Q: How does a binder grip a site where hydrophobic side chains lie among both acidic and basic ones? That is the problem posed by the chaperone modulatory protein CbpM from Pseudohalioglobus sediminis.

The target sequence: MNAMELQVSYQELCEYDEIDEAVVLRVVEYNIAAPVTGRDVASWHFRTTDVSWIHKALRLRRDLDIDWIAVATIIDLLKQQQSLAEENRRLRQQLRRFFSE

The starting minibinder, 92 residues long: DKLSESELEELKKRFTEYIELYKELKKEEKEEEEEESGDDEIDKKNKKIFLKLVYRAILRELKKFYTELKGYEDAAEVVQELYDEFRDALLQ

The two are predicted to dock like this:
């Protein structure tokens, strides 16, 4: 398994200066992050990989002064790029085993 | 009852992945701290907080493993061994 199984609570997310309930609701609304457990915001937990996406989203919004829709679009594209890069690495490993020796 | 060899290897594999994540984040945090730019102060603080949160999450996973392993005679020894590896990674 991988490190994406590590989780942090909503309360721990709020240790960041720029994260409050409104921000958490927005990132969930725009599918930048998704809670893995919890019935309401106060009981939500997030994967650490989603915490990284939240930070990228906040940096984009801050640095480019763009709205949440634009941020979410960029994040979606970055996630697709990461997924393709991971698949490319996997395929190269398969070819490497096939041609090794 | 003791953990099977395959169960122990799976636990060790998961914690190896957690330790590698922590090491990478610590390396990134140290590199960011050494940068001259004051424009990165928000990002530097955020990386320190994230490193702290990952550390806590790993400790919570160790505690969960101990709770799940209470029925096995070697539970405390296994969890202590995993914690020692994590502590060693911390000191680098």
């Amino acid at each position: 398994m991988n490190a994406m199984e590590l989780q942090v609570s909503y309360q721990e997310l709020c240790e960041y200066d720029e994260i409050d309930e409104a921000v958490v609701l927005r990132v969930v609304e725009y599918n930048i992050a998704a809670p893995v457990t919890g019935r309401d915001v106060a009981s939500w937990h997030f994967r650490t990989t989603d915490v990284s996406w939240i930070h990228k989203a906040l940096r984009l919004r801050r640095d480019l002064d763009i709205d949440w829709i634009a941020v979410a679009t960029i994040i979606d594209l970055l996630k697709q790029q990461q997924s393709l890069a991971e698949e490319n690495r996997r395929l190269r490993q398969q070819l490497r085993r096939f041609f090794s020796e | 009852d003791k953990l099977s060899e395959s169960e122990l290897e799976e636990l060790k594999k998961r914690f190896t992945e957690y330790i590698e994540l922590y090491k990478e984040l610590k390396k990134e945090e140290k590199e960011e701290e050494e940068e001259e730019s004051g424009d990165d102060e928000i990002d530097k603080k955020n990386k320190k907080i994230f490193l702290k949160l990952v550390y806590r999450a790993i400790l919570r996973e160790l505690k969960k493993f101990y709770t799940e392993l209470k029925g096995y005679e070697d539970a405390a020894e296994v969890v202590q061994e995993l914690y020692d590896e994590f502590r060693d990674a911390l000191l680098q």

A: It has to cover nonpolar surface while leaving nearby charges with partners or water. All structures and binding outcomes here are predictions, with no affinity measurements behind them. Each round is compared with the template, the best design so far.

Q: Round 1 makes L53V in the binder's helix 2, where the leucine rests against target V8, E12 and Y16. What happens?

A: Predicted affinity falls sharply. Valine keeps only the contact with target V8, probably because it is too short to reach the rest.

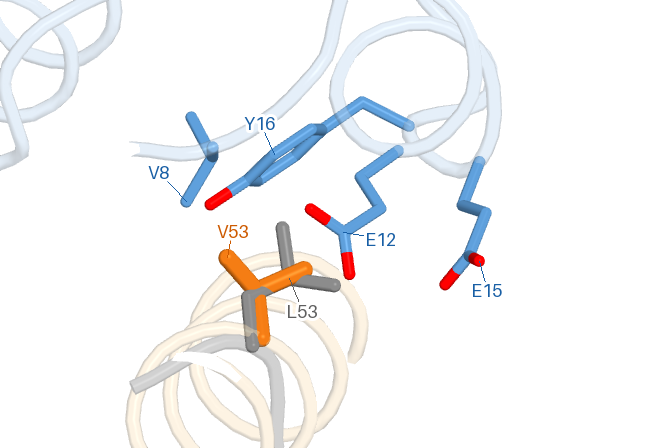
L53V with target V8, E12, E15 and Y16; close-ups show the old side chain in gray, the new in orange and target residues in blue. Only one of the repeated predictions is pictured each time, with dashes for its possible hydrogen bonds; the text follows the consensus of the predictions, so the two can differ.

Q: Round 2 tries L53F at that position, together with A57I, where alanine touches target L6. How does the pair do?

A: It ranks far lower. No reliable bound arrangement emerges, so contacts cannot explain the loss. Added bulk may crowd the interface, but neither substitution can be singled out.

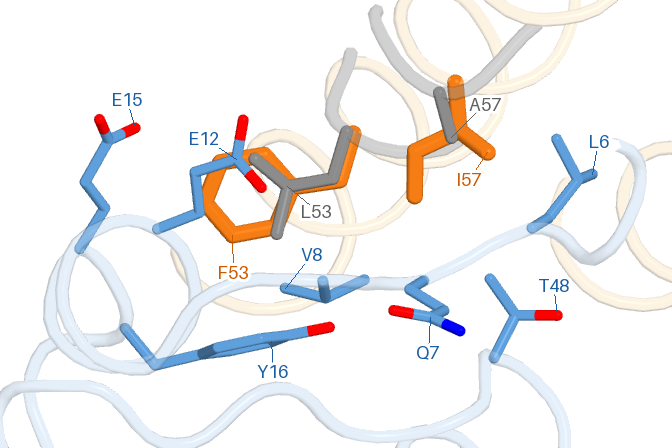
L53F and A57I with target L6, V8, E12 and Y16.

Q: Round 3 pairs D39V, in a binder loop without consistent target contact, with I58V, where isoleucine meets target L6. What follows?

A: The pair is predicted to be neutral, and the template stays. Valine still reaches target L6, suggesting that isoleucine's extra carbon matters little. Binder Y18 also picks up target N2.

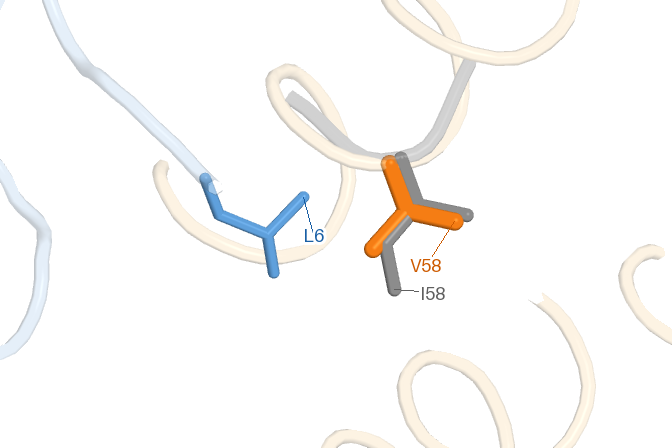
I58V beside target L6.

Q: Round 4 makes D43N and F50L in helix 2. The aspartate forms salt bridges with target R59 and R62. The phenylalanine lies against target T48 and V51, with a backbone hydrogen bond to target Y16. And the result?

A: The design ranks higher and becomes the template. Binder N43 stays against target R59 and hydrogen-bonds to R62, while binder L50 nestles against target V51 and H55. Binder E61 gains contact with target L6, although binder N46 loses target H55, binder L53 loses target Y16, and binder K47 nears the like-charged target R59. Leucine may fit this surface better, and asparagine retains a polar link, but their contributions cannot be separated.

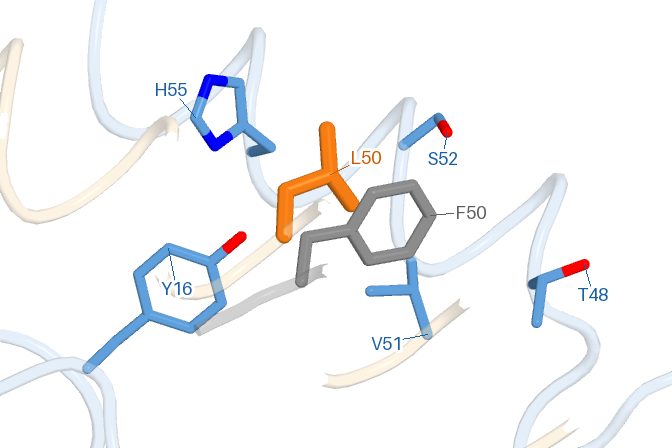
F50L with target Y16, T48, V51, S52 and H55.

Q: Round 5 is I49F, replacing a helix 2 isoleucine that leans on target E15 and Y16. How does it fare?

A: It is predicted to be strongly deleterious. The ring additionally reaches target L13, V51 and H55, but binder L50 loses target H55, and binder N46 loses a hydrogen bond to target E18. The ring seems to gain its contacts at its neighbors' expense.

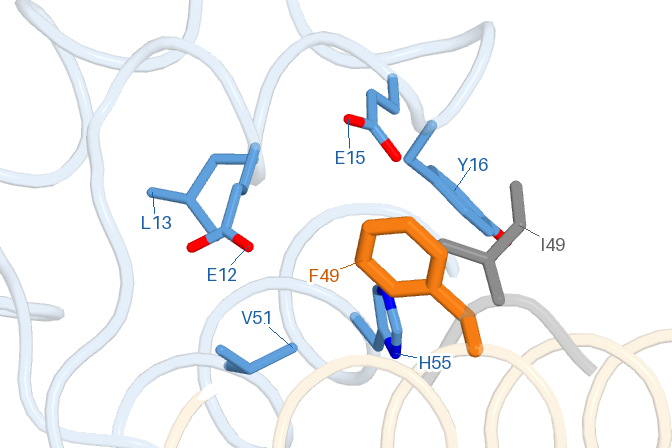
I49F with target L13, E15, Y16, V51 and H55.

Q: What about round 6, I42F? This helix 2 isoleucine sits against target R62.

A: Predicted affinity falls steeply. The binder has no dependable placement on the target, so poor accommodation of a rigid ring is only a guess.

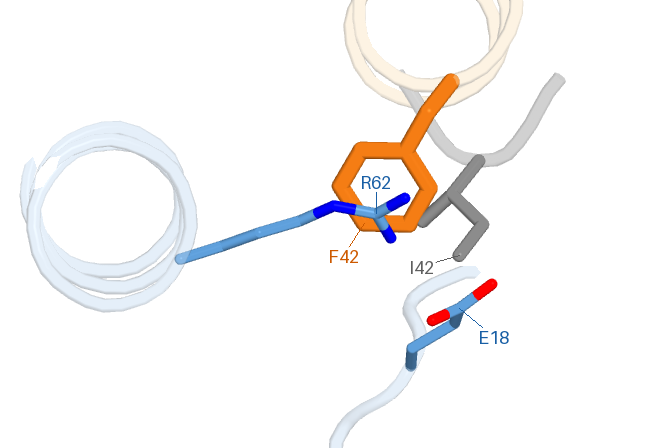
I42F with target E18 and R62.

Q: Round 7 combines A57E and I58V, both at positions touching target L6. Where does it rank?

A: Far lower than the template, and its bound position is uncertain. Since I58V is tolerated in round 3, the likelier cause is a larger, charged glutamate beside the target leucine, though that substitution is not tested alone.

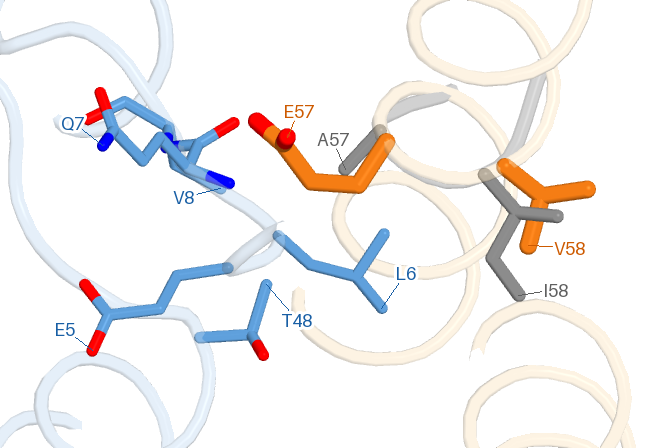
A57E and I58V laid onto the template's pose, with target E5, L6, Q7 and V8.

Q: Round 8 makes I42V and L50H. The isoleucine contacts target R62, and the leucine target V51 and H55. What is the effect?

A: Together they are predicted to be very damaging. Valine touches target E18 and R62, histidine meets target Y16, V51 and S52, and binder N46 again loses its bond to target E18. A polar ring may replace leucine poorly, but either substitution could be responsible.

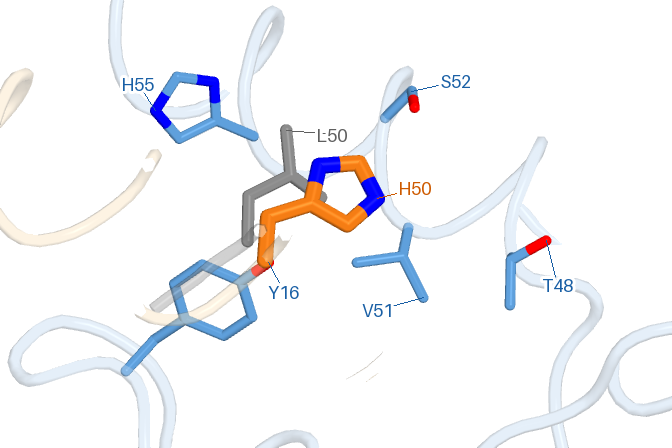
L50H with target Y16, V51, S52 and H55.

Q: Round 9 moves to helix 1 with R14I, where arginine lies against target M4. Does it matter?

A: Predicted affinity hardly moves, so the template is kept. Isoleucine finds no lasting partner, which suggests that this contact with target M4 contributes little.

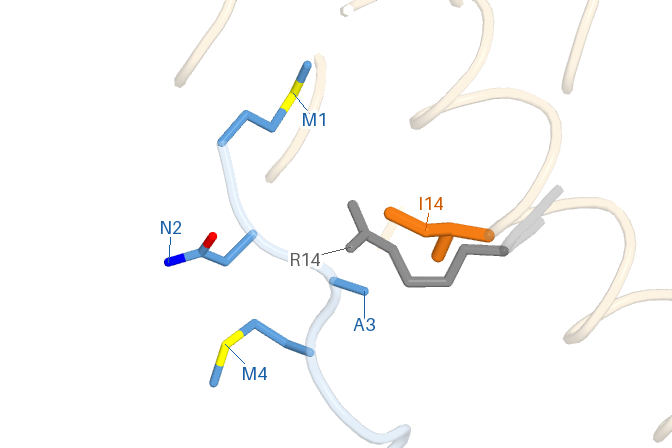
R14I with target M1, N2, A3 and M4.

Q: Round 10 is L21E, also in helix 1. In the template, this leucine only grazes target L6 and T48. What comes of it?

A: The substitution is predicted to be beneficial and joins the template. Glutamate hydrogen-bonds to target T48, plausibly turning a marginal nonpolar contact into a useful polar one. Binder R14 now meets target A3, binder L50 adds target S52, and binder K47 rests on target H55, no longer close to the positive target R59. Those shifts may help too.

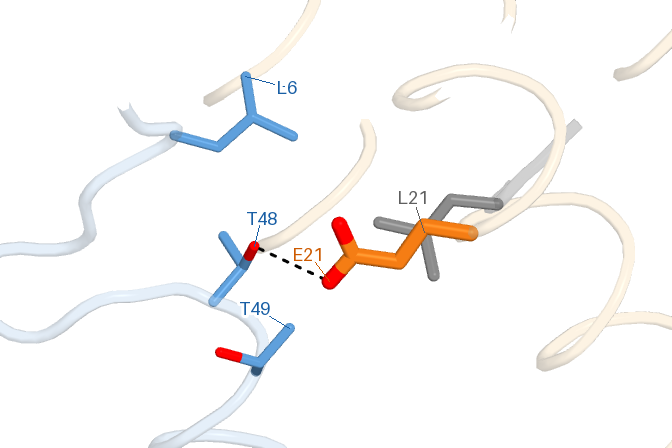
L21E with target L6, T48 and T49.

Q: Round 11 pairs Y18V in helix 1 with E68W in helix 2. The tyrosine contacts target L6, and the glutamate just brushes target M1. How does that go?

A: The variant ranks much lower. Valine touches target M4 and L6, and tryptophan lies on target M1, but binder E21 loses its bond to target T48 and binder R14 leaves target A3. Helix 1 may sit differently, with the new contacts failing to compensate. Neither substitution is isolated.

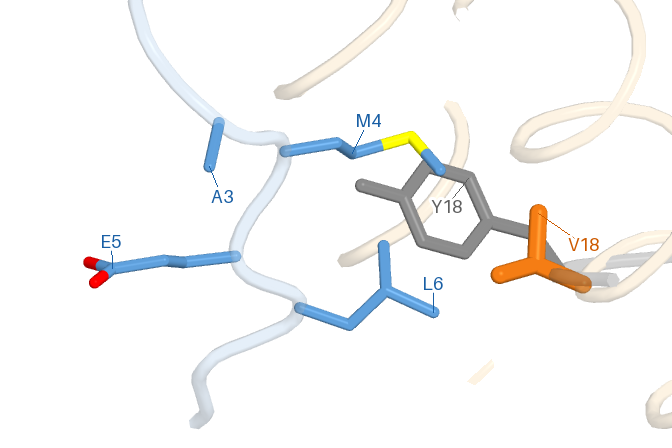
Y18V with target A3, M4, E5 and L6.

Q: Round 12 changes the same tyrosine with Y18W and adds R14I. The arginine now touches target A3 and hydrogen-bonds to its backbone. What is the outcome?

A: The pair is predicted to be tolerated, without gain, and is not carried forward. Tryptophan spans target M4, E5 and L6, and isoleucine meets target M4. Broader nonpolar contact may offset the lost hydrogen bond.

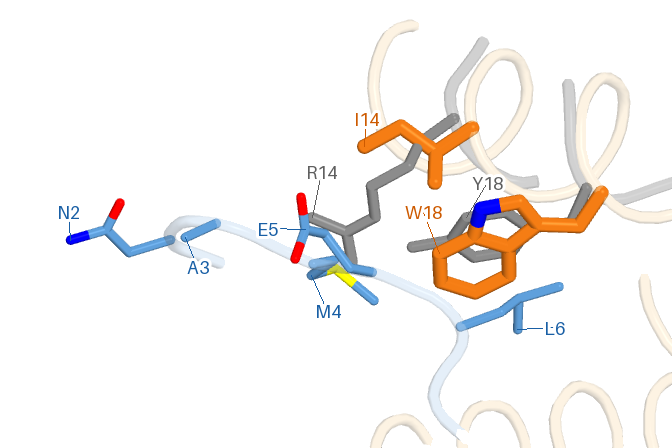
Y18W and R14I with target A3, M4, E5 and L6.

Q: In round 13, N46V replaces a helix 2 asparagine that rests on target Y16 and hydrogen-bonds to target E18. What then?

A: A large fall in predicted affinity follows, with no trustworthy model of the complex. Valine's side chain cannot hydrogen-bond and branches close to the backbone, so either polarity or shape could be the cause.

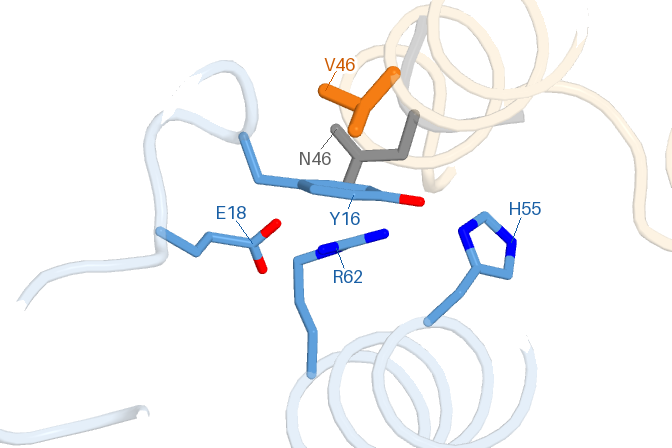
N46V laid onto the template's pose, with target Y16, E18, H55 and R62.

Q: Round 14 tries N46D there, along with F65L, where phenylalanine touches target M1. How does it compare?

A: It ranks about level, leaving the template unchanged. Leucine makes no consistent contact, while aspartate keeps target Y16 but sits near the like-charged target E18. The hydrogen bond to E18 therefore looks dispensable here, and a small polar side chain shaped like asparagine may matter more.

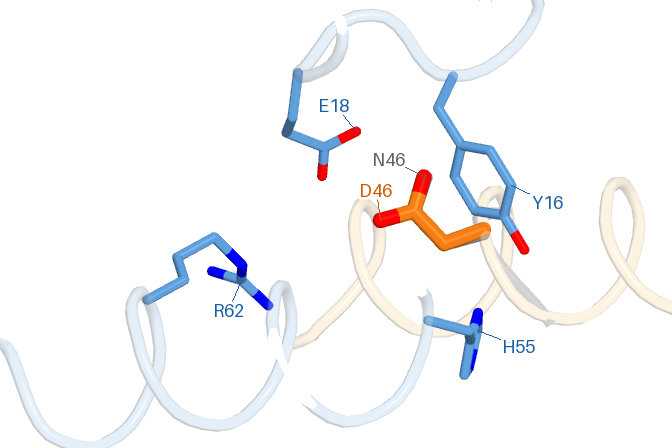
N46D with target Y16, E18, H55 and R62.

Q: Round 15 is I42K, at the isoleucine beside target R62. What do the predictions say?

A: It is predicted to be neutral and is not adopted. Lysine still lies along target R62 and adds a salt bridge to target D17. Its flexible chain may fit where phenylalanine apparently does not, and a salt bridge often gains little once the cost of shedding water is paid.

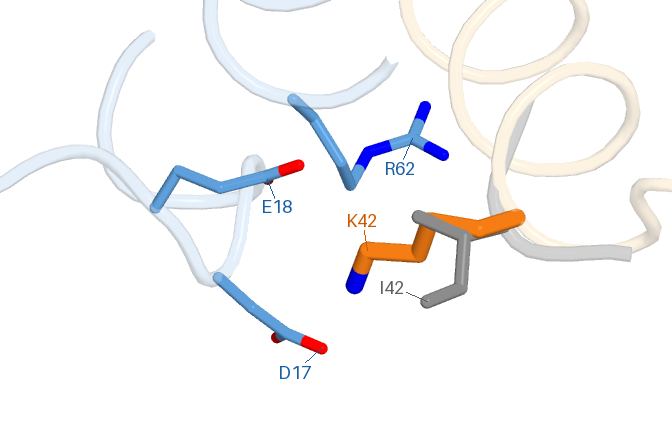
I42K with target D17, E18 and R62.

Q: Round 16 combines I49Y and I58V. The first isoleucine contacts target E15 and Y16, the second target L6. How does this one do?

A: The combination is predicted to be highly damaging, and no clear binding mode appears. Given the tolerance of I58V in round 3 and the loss with I49F alone, the ring at binder position 49 is the likelier cause.

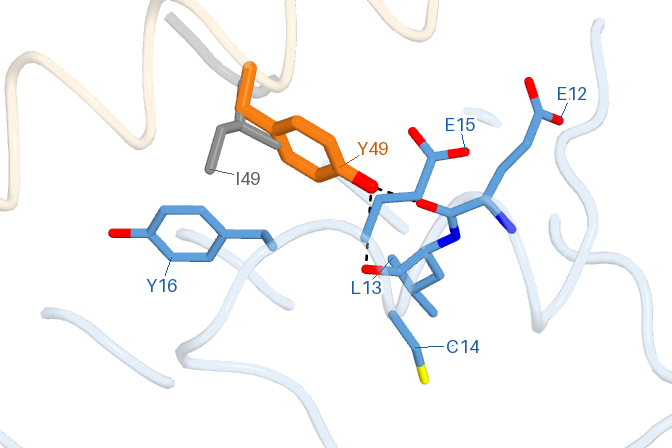
I49Y with target E12, L13, E15 and Y16.

Q: Which design is best overall?

A: The template from round 10, carrying L21E, D43N and F50L. It ranks far higher than the start, and its interface is predicted with confidence.

Its sequence: DKLSESELEELKKRFTEYIEEYKELKKEEKEEEEEESGDDEINKKNKKILLKLVYRAILRELKKFYTELKGYEDAAEVVQELYDEFRDALLQ

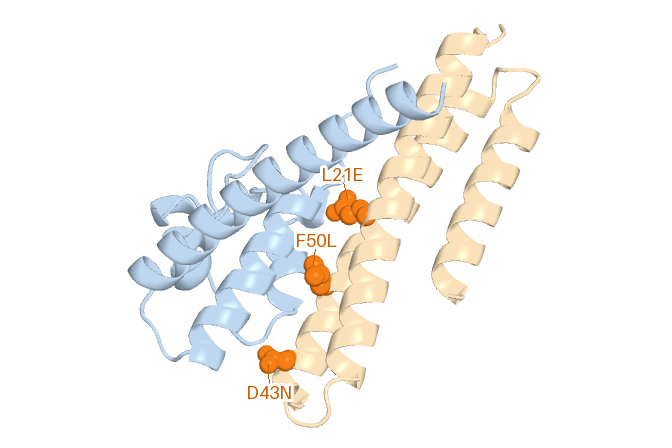
The final complex, with the target pale blue, the binder pale orange and the L21E, D43N and F50L side chains as orange spheres.

Q: So what does this target want from a binder?

A: The predictions favor an aliphatic face on helix 2: binder I49 against target E15 and Y16, L50 against target V51, S52 and H55, L53 against target V8 and E12, and a small A57 with isoleucine or valine at 58 against target L6. Alongside, binder K45, K52, R56 and R60 form salt bridges with the acidic patch of target D17, E15 and E12, though no round tests them.

They also favor polar partners around that face: glutamate at binder position 21 for target T48, asparagine or aspartate at 46 beside target Y16, and, at least together with L50, asparagine at 43 for target R62 and D63. Binder position 18 accepts tyrosine or tryptophan against target L6, position 42 isoleucine or lysine, and position 14 arginine or isoleucine.

They disfavor phenylalanine at binder positions 42 and 49, and valine at 46 and 53. Paired substitutions cast less certain doubt on tyrosine at 49, histidine at 50, phenylalanine at 53, bulk or charge at 57, and valine at 18. Extra contacts appear to be a poor trade when they disturb those of neighboring residues.